# An antibody Fv against a Prevotella DUF4248 protein

The target is a small DUF4248 domain-containing protein from an unclassified Prevotella. Its site combines several helical stretches with neighbouring loops and the C-terminal tail.

Target sequence: MFITNHYDQNTNQSSAIGRMELAQSYFPFLLPRSAWQKFKRLLRENPDLSGFAKQRRRTFLPSEVDTIYHHLGRP

Starting Fv: VH: QVQLVQSGAEVKKPGASVKVSCKASGYTSTGYMMHWVRQAPGQGLEWMGWILFGAGGTNYAQKVQGRVTMTADTSTSTAYMDLRSLRSDDTAVYYCARLSGRIDMAVWGQGTTVTVSS VL: DIVMTQTPLSLSVTPGQPASISCKSSQSLLYSSGKSYLYWYLQKPGQPPQLLIYEASNRASGVPDRFSGSGSGTDFTLKISRVEAEDVGIYYCMQSREPPYTFGQGTKVEIK

Modelled complex:
Amino acid sequence: MFITNHYDQNTNQSSAIGRMELAQSYFPFLLPRSAWQKFKRLLRENPDLSGFAKQRRRTFLPSEVDTIYHHLGRP
Amino acid sequence: QVQLVQSGAEVKKPGASVKVSCKASGYTSTGYMMHWVRQAPGQGLEWMGWILFGAGGTNYAQKVQGRVTMTADTSTSTAYMDLRSLRSDDTAVYYCARLSGRIDMAVWGQGTTVTVSS
Amino acid sequence: DIVMTQTPLSLSVTPGQPASISCKSSQSLLYSSGKSYLYWYLQKPGQPPQLLIYEASNRASGVPDRFSGSGSGTDFTLKISRVEAEDVGIYYCMQSREPPYTFGQGTKVEIK
Repeated sequence: MFITNHYDQNTNQSSAIGRMELAQSYFPFLLPRSAWQKFKRLLRENPDLSGFAKQRRRTFLPSEVDTIYHHLGRP
Repeated sequence: QVQLVQSGAEVKKPGASVKVSCKASGYTSTGYMMHWVRQAPGQGLEWMGWILFGAGGTNYAQKVQGRVTMTADTSTSTAYMDLRSLRSDDTAVYYCARLSGRIDMAVWGQGTTVTVSS
Repeated sequence: DIVMTQTPLSLSVTPGQPASISCKSSQSLLYSSGKSYLYWYLQKPGQPPQLLIYEASNRASGVPDRFSGSGSGTDFTLKISRVEAEDVGIYYCMQSREPPYTFGQGTKVEIK
């Protein structure tokens, strides 16, 4: 369970990222839904990240993005 | 323990192509990123791009866009960097590297010297 | 592209004395998690680069505690509290905040 971070609105665009936007950073030539489906499969196949493939939220918190970056590398 | 072992030195003529390999060992995690970085003689480090194992995503530096292809073979844990239409200013040591984020798994290959001369 | 500027470009140090290297980025490397995506590497003569500091201030595994990194956002510093003969080489800062990943010009550290 993740605790929502408290950031002001001026930093909101860098405080959480949409899952399709994050997926497109790894697959920049795919349409958003296609990028997400491919990225979701990638997350599901990595034992340390499989929980992110199952979560219902459509965004990732900064700490979750850092965890993803840690295991996959920054795009 | 993670190791990256690269293919041997290459001497090429202008207009030719070179394909450098980078074999990773010491881990079994899928879906990881491999970077390529080069260093011309007496110069600093220049990032060339990355490839994502398994899924095959790539991102190339603009300077080499159109001349570089990065591929990966997940079954052998080997990444490849293919640089085409070689010029004398492509002479450099080419490194593969994991440029990790928070955890210190940053590992560099030993480097592959590519010399382009007529 | 984010430009990384190192100063000085060359540093000659008496053994046992401190050394300090500055790295400035043209854009903030700060992420909303509070981390700065700034890395320090040492390239010893004839070797590939090796990671010293990740995320501005964290020592990589096996790096002696005489190395420390500090800074956030755009201004970063690597300090060596007591330079030893094995510390010679070229030090690079690098940013991974966004592609293209970019390096500073390097700082050559040598013993006088």

The site includes target Tyr26, Phe27 and Leu42, a helix carrying Asp66 and His70, and the tail residues Gly73, Arg74 and Pro75. Antibody residues are marked heavy or light and numbered sequentially along each chain, and the template is the best design so far. Every structure and effect described here comes from computational prediction of the interface, not from measurement.

## The hydrophobic patch and its surroundings

Round 1 tests heavy L52W, replacing a leucine that rests against target Tyr26, Phe27 and Leu42. The variant shows essentially unchanged predicted binding, and the starting design remains the template. The indole meets target Phe27, Lys38, Arg41 and Leu42 in a shifted pose, apparently trading one set of contacts for another.

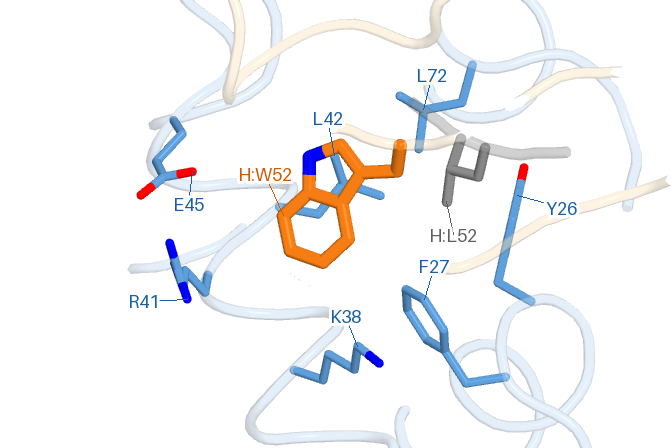
Heavy L52W near target Tyr26, Phe27 and Leu42, with the old side chain gray, the new one orange and target residues blue. Throughout, dashed lines are the polar contacts of just the one model drawn; only those that persist from model to model count as bonds in the text.

Round 2 combines heavy L52F + light Y37L + light R97K. Besides the same leucine, it replaces a tyrosine hydrogen-bonded to target Asp66 and Arg74, and an arginine whose backbone bonds to Arg74. In silico, the set should lower affinity, and it is dropped. No reliable pose emerges, so the loss of the tyrosine's bonds is only one possible cause.

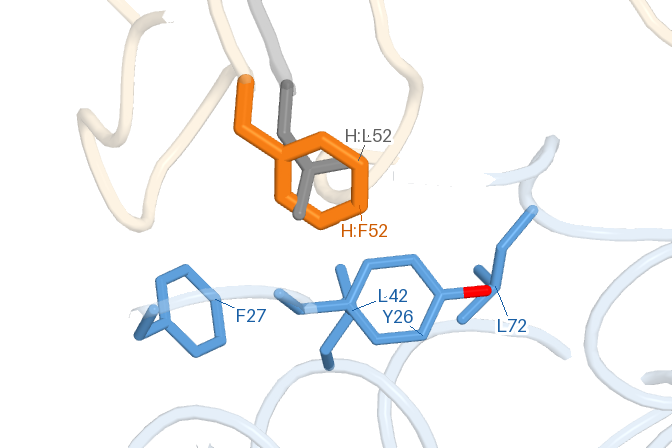
Heavy L52F beside target Tyr26, Phe27, Leu42 and Leu72.

Round 3 makes heavy S29T + heavy R102Q + light Y37W. The serine has no steady partner, the arginine grazes target His70, and the tyrosine bridges Asp66 and Arg74. The predicted summary is a neutral change, which is not kept. Heavy Gln102 bonds to target Asp48 and touches His71, while light Trp37 lies against target Tyr69 and Arg74. These gains may offset lost bonds to Asp66.

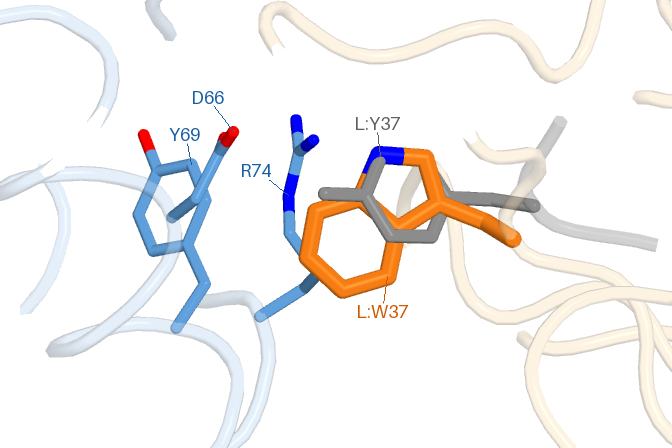
Light Y37W with target Asp66, Tyr69 and Arg74.

## The rim of the site

Round 4 introduces heavy Y32R + F53W, where the tyrosine brushes target His71 and Leu72 and the phenylalanine brushes Leu42. The variant shows improved predicted binding and becomes the template. Heavy Arg32 stays marginal and heavy Trp53 has no lasting contact, so direct interactions do not explain the gain. The effect may be indirect: among other adjustments, light Lys35 forms a salt bridge with target Asp66.

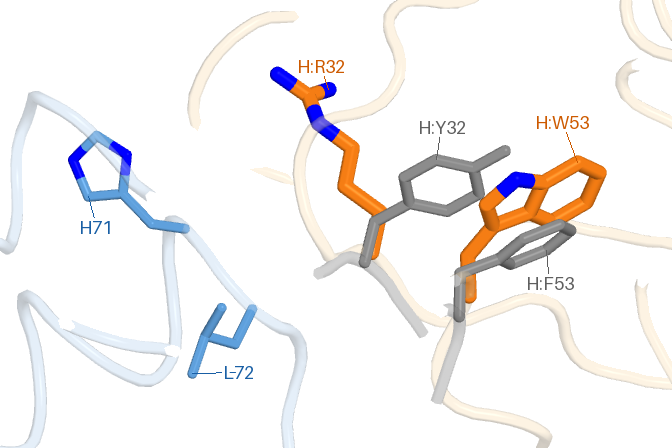
Heavy Y32R + F53W, shown with target His71 and Leu72.

Round 5 tries heavy G31R at a glycine just within reach of target Leu42, His71 and Leu72. In silico, it should leave affinity about the same, and the template stands. The arginine bonds to the backbone of target Glu45, perhaps gaining too little to pay for ordering a flexible side chain.

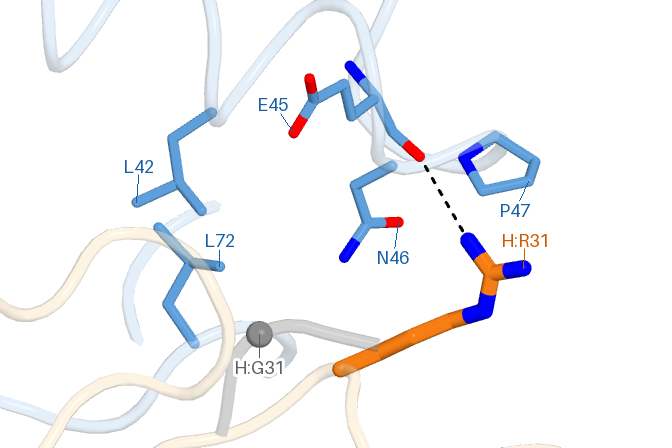
Heavy G31R near target Leu42, Glu45 and Asn46.

In round 6, light E55I replaces a glutamate hydrogen-bonded to target His70. In summary, the prediction is neutral, and the glutamate stays. Isoleucine finds no steady partner while contacts elsewhere rearrange, suggesting that this bond is dispensable.

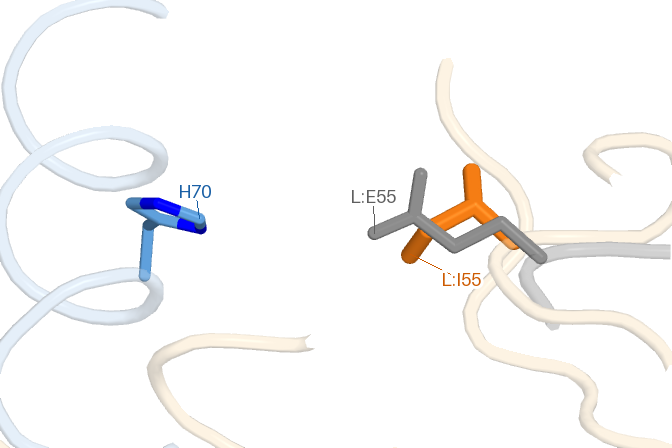
Light E55I with target His70.

## Around the target's C-terminus

Round 7 pairs heavy L52G + light Y101R. In this template the leucine touches target Leu42, while the tyrosine lies against Arg74 and bonds to its backbone. The variant shows greatly reduced predicted binding and is discarded. It cannot be placed with confidence. Removing hydrophobic bulk and bringing positive charge near target Arg74 are both plausible causes.

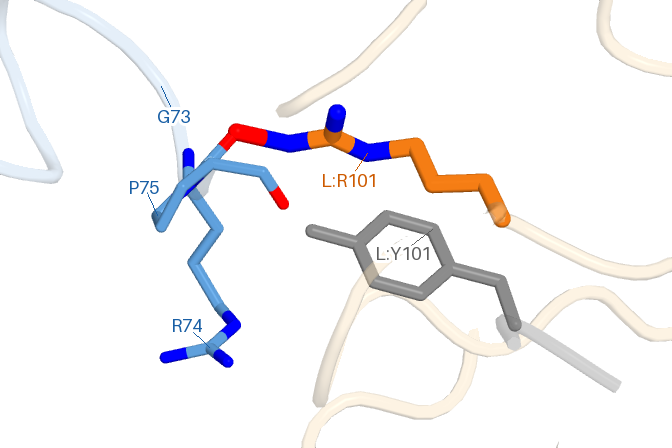
Light Y101R beside target Gly73, Arg74 and Pro75.

Round 8 tests heavy W50I, replacing an indole that lies against target Tyr26 and Pro75. In silico, this should lower affinity sharply, so tryptophan is retained. No dependable complex is obtained. A broad, flat ring probably spans the tyrosine and proline in a way that a short, branched side chain cannot.

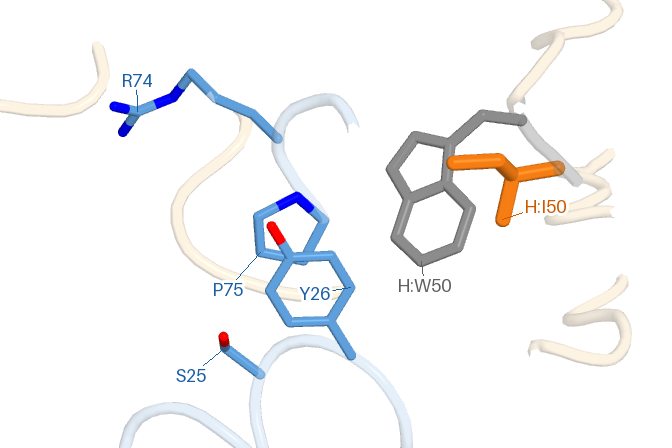
Heavy W50I near target Tyr26 and Pro75.

## The first loop of each chain

Round 9 makes light Y31N + R97G. The tyrosine covers target Val65 and Tyr69, and the arginine now only skims Arg74. The computed summary is a neutral change, and neither substitution is kept. Light Asn31 bonds to target Asp66 and the light Gly97 backbone to target Arg74, possibly balancing the loss of aromatic packing and of the light Lys35 salt bridge.

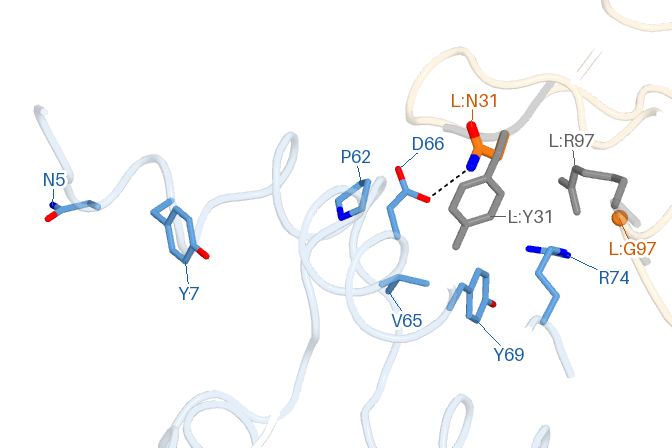
Light Y31N + R97G with target Val65, Asp66, Tyr69 and Arg74.

Round 10 combines heavy G31Y + light L30V + light S32Q. The glycine grazes target Leu42, His71 and Leu72, the leucine has no regular contact, and the serine touches Pro62. The variant shows about the same predicted binding, leaving the template in place. Heavy Tyr31 meets target Leu42 and Glu45, while light Gln32 makes only glancing contacts. As in round 5, extra contact from heavy position 31 seems to add little.

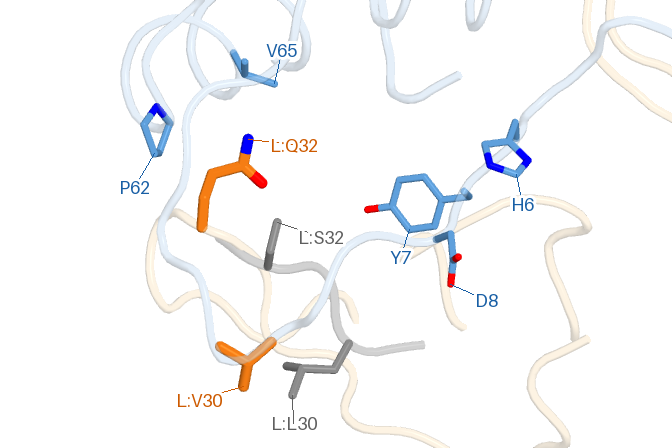
Light S32Q + L30V, shown with target Tyr7, Pro62 and Val65.

In round 11, heavy M33L alters a methionine that contacts target Tyr26 and all three tail residues, with a main-chain bond to Leu72. In silico, it should raise affinity, and it joins the template. Leucine keeps all of these except Pro75, and heavy Leu52 regains target Phe27. The less flexible leucine may fill this space at a smaller entropic cost.

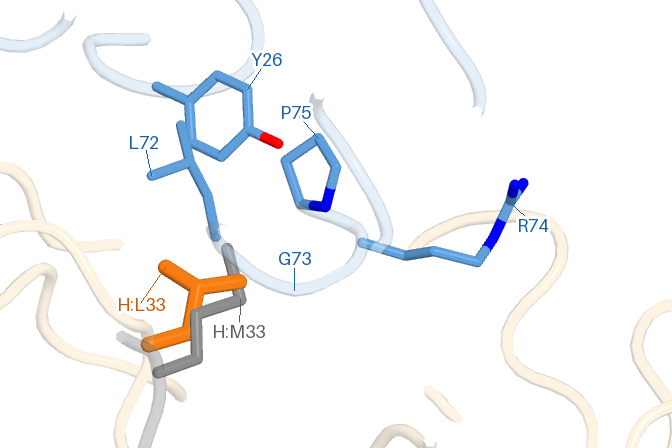
Heavy M33L among target Tyr26, Leu72, Gly73, Arg74 and Pro75.

## The cleft between the chains

Round 12 introduces heavy H35D + W50L + G57M. The tryptophan spans target Tyr26 and Pro75, while the histidine lightly contacts Arg74 and the glycine Tyr26 and Phe27. The predicted summary is a large setback, and the set is dropped. The binding geometry becomes uncertain. Round 8 makes the missing indole a likely cause, though the other substitutions may contribute.

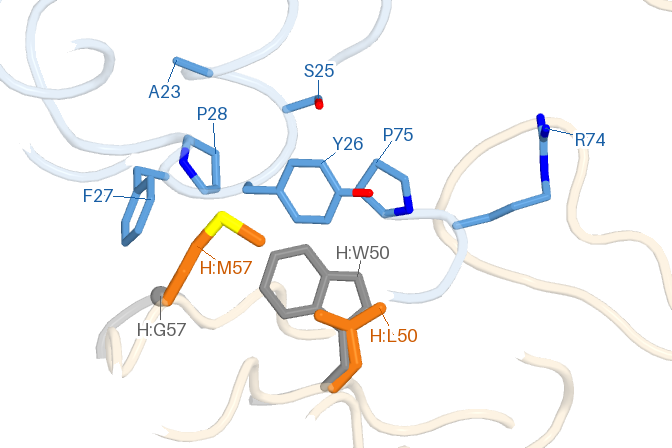
Heavy G57M + W50L, laid onto the template's pose, near target Tyr26, Phe27 and Pro75.

Round 13 tests heavy D104Q at an aspartate hydrogen-bonded to the backbone of target Arg74. The variant shows much weaker predicted binding and is not retained. Glutamine makes no steady contact, and new bonds to target His70 elsewhere fail to compensate. The short carboxylate probably suits the basic tail in both reach and charge.

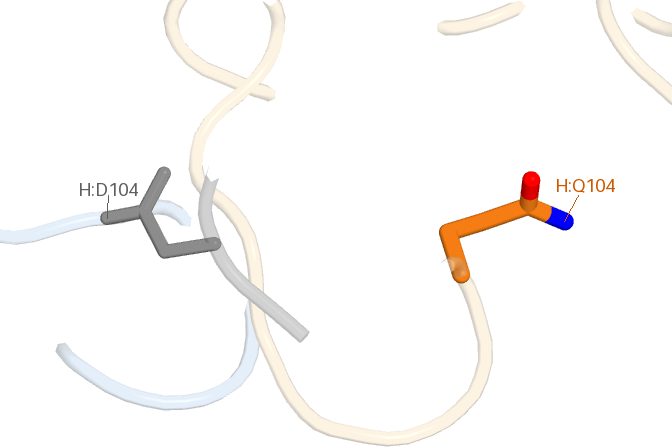
Heavy D104Q, with the old binder laid onto the new pose and no target residue close enough to draw.

In round 14, light Y101F removes the hydroxyl from a tyrosine that bonds to the target Arg74 backbone and touches Pro75. In silico, this should raise affinity, and it is carried forward. The ring stays against Pro75, although the hydrogen bond and the light Lys35 salt bridge disappear. The contacts do not explain the gain, but the hydroxyl may cost more to desolvate than its bond returns.

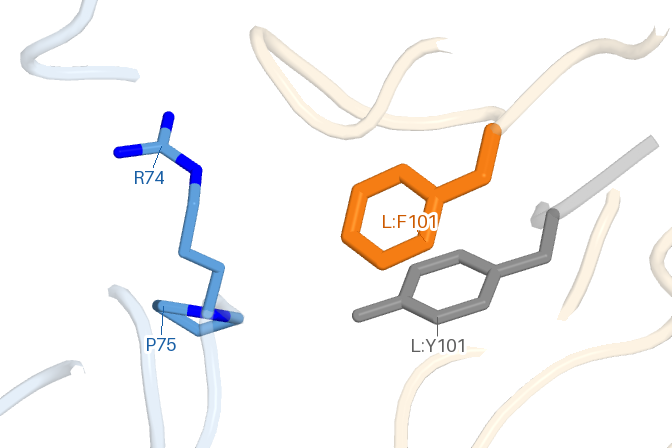
Light Y101F beside target Arg74 and Pro75.

## The last helix and the flanking loops

Round 15 combines heavy L33A + heavy R102E + light S33K. The leucine sits against target Tyr26, Gly73 and Arg74, the arginine against His70, and the serine touches Pro62 and bonds to Asp66. In summary, a major setback is predicted, and the template stands. With no trustworthy pose, a cavity left by alanine cannot be separated from the two changes in charge.

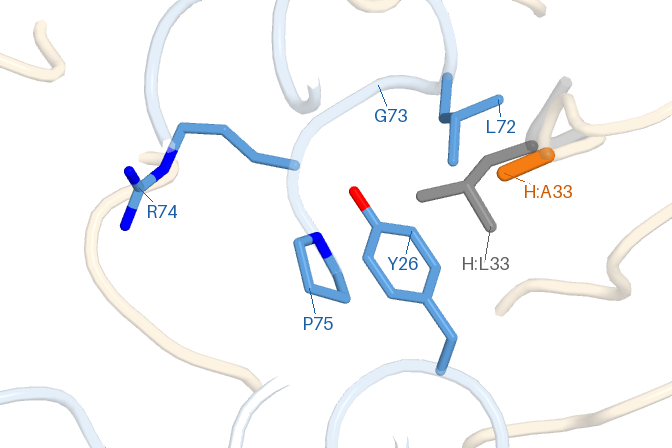
Heavy L33A, laid onto the template's pose, with target Tyr26, Gly73 and Arg74.

Round 16 makes heavy L33F + W53V + R102Y, changing the same leucine and arginine along with a tryptophan that lacks steady contact. The variant shows strongly reduced predicted binding and is set aside. Heavy Tyr102 still meets target His70. Heavy Phe33 touches target Tyr26 and the tail but loses the main-chain bond to Leu72, and heavy Arg32 loses a bond to the target His71 backbone. The larger ring may wedge the backbones apart, although its effect is not isolated.

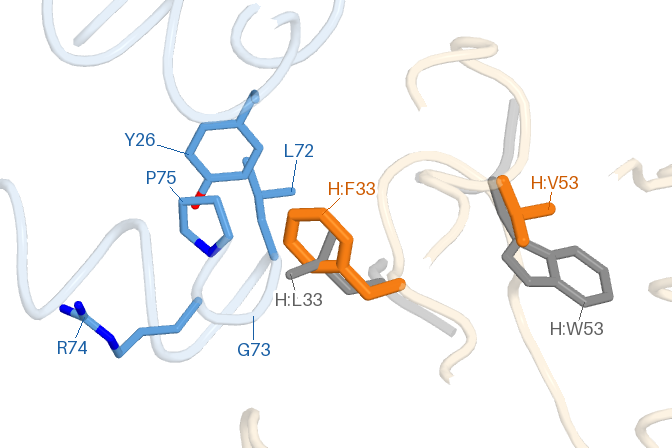
Heavy L33F + W53V, shown with target Tyr26, Leu72 and Arg74.

Round 17 introduces heavy T58Y + heavy R102W + light S32H. The threonine skims target Tyr26, Pro28 and Phe29, the arginine rests on His70, and the serine on Pro62. In silico, the set should raise affinity, and it becomes the template. Heavy Tyr58 lies against target Phe29 and heavy Trp102 against target His70. Light His32 bonds to target Ser14 and Ser15, and light Tyr31 gains a bond to target Tyr69. The broader footprint probably helps, but no single substitution can be credited.

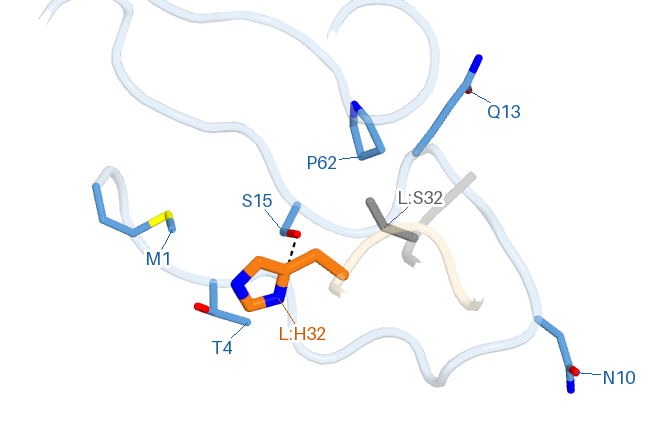
Light S32H near target Gln13, Ser15 and Pro62.

Round 18 pairs heavy W50V + light K35Q, replacing the indole on target Tyr26 and Pro75 and a lysine again salt-bridged to Asp66. The predicted summary is a large setback, and neither is kept. The complex has no well-defined arrangement, as with both earlier variants lacking this tryptophan, so its loss is the likelier cause.

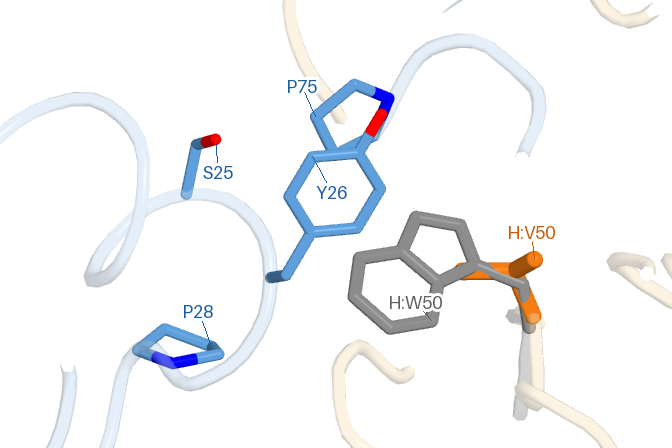
Heavy W50V, laid onto the template's pose, near target Tyr26 and Pro75.

## The whole interface

The best design is the round 17 template, predicted to bind far better than the start. It carries heavy Y32R + M33L + F53W + T58Y + R102W and light S32H + Y101F.

Final Fv: VH: QVQLVQSGAEVKKPGASVKVSCKASGYTSTGRLMHWVRQAPGQGLEWMGWILWGAGGYNYAQKVQGRVTMTADTSTSTAYMDLRSLRSDDTAVYYCARLSGWIDMAVWGQGTTVTVSS VL: DIVMTQTPLSLSVTPGQPASISCKSSQSLLYHSGKSYLYWYLQKPGQPPQLLIYEASNRASGVPDRFSGSGSGTDFTLKISRVEAEDVGIYYCMQSREPPFTFGQGTKVEIK

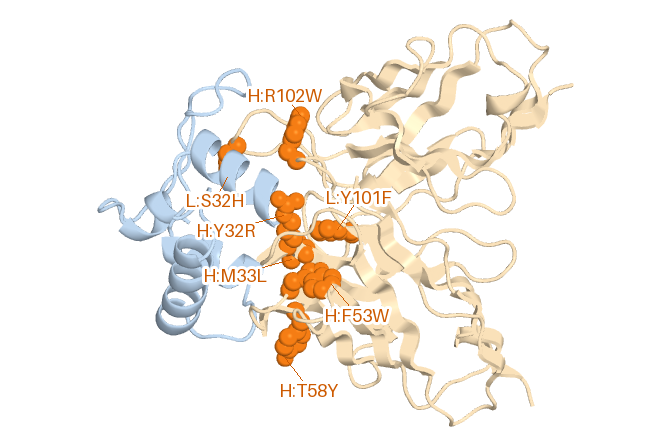
The final complex, with the target pale blue, the binder pale orange and side chains that differ from the start as orange spheres.

The predictions favor a binder that encloses the target's tail and neighbouring Tyr26. That means tryptophan at heavy 50, aspartate at heavy 104 for the target Arg74 backbone, a medium aliphatic side chain such as leucine at heavy 33, and phenylalanine at light 101 against target Pro75. Around this core, heavy Leu52 covers the hydrophobic patch, while light Lys35 and Tyr37 pair with target Asp66. Aromatics at heavy 58 and 102 with histidine at light 32 are favored as a group, as is heavy Arg32 with Trp53.

The predictions argue most clearly against aliphatic residues at heavy 50 and glutamine at heavy 104. On the evidence of combined substitutions only, they also disfavor alanine or phenylalanine at heavy 33, and glycine at heavy 52 together with arginine at light 101. Extra rim contacts from heavy 31 bring no expected benefit.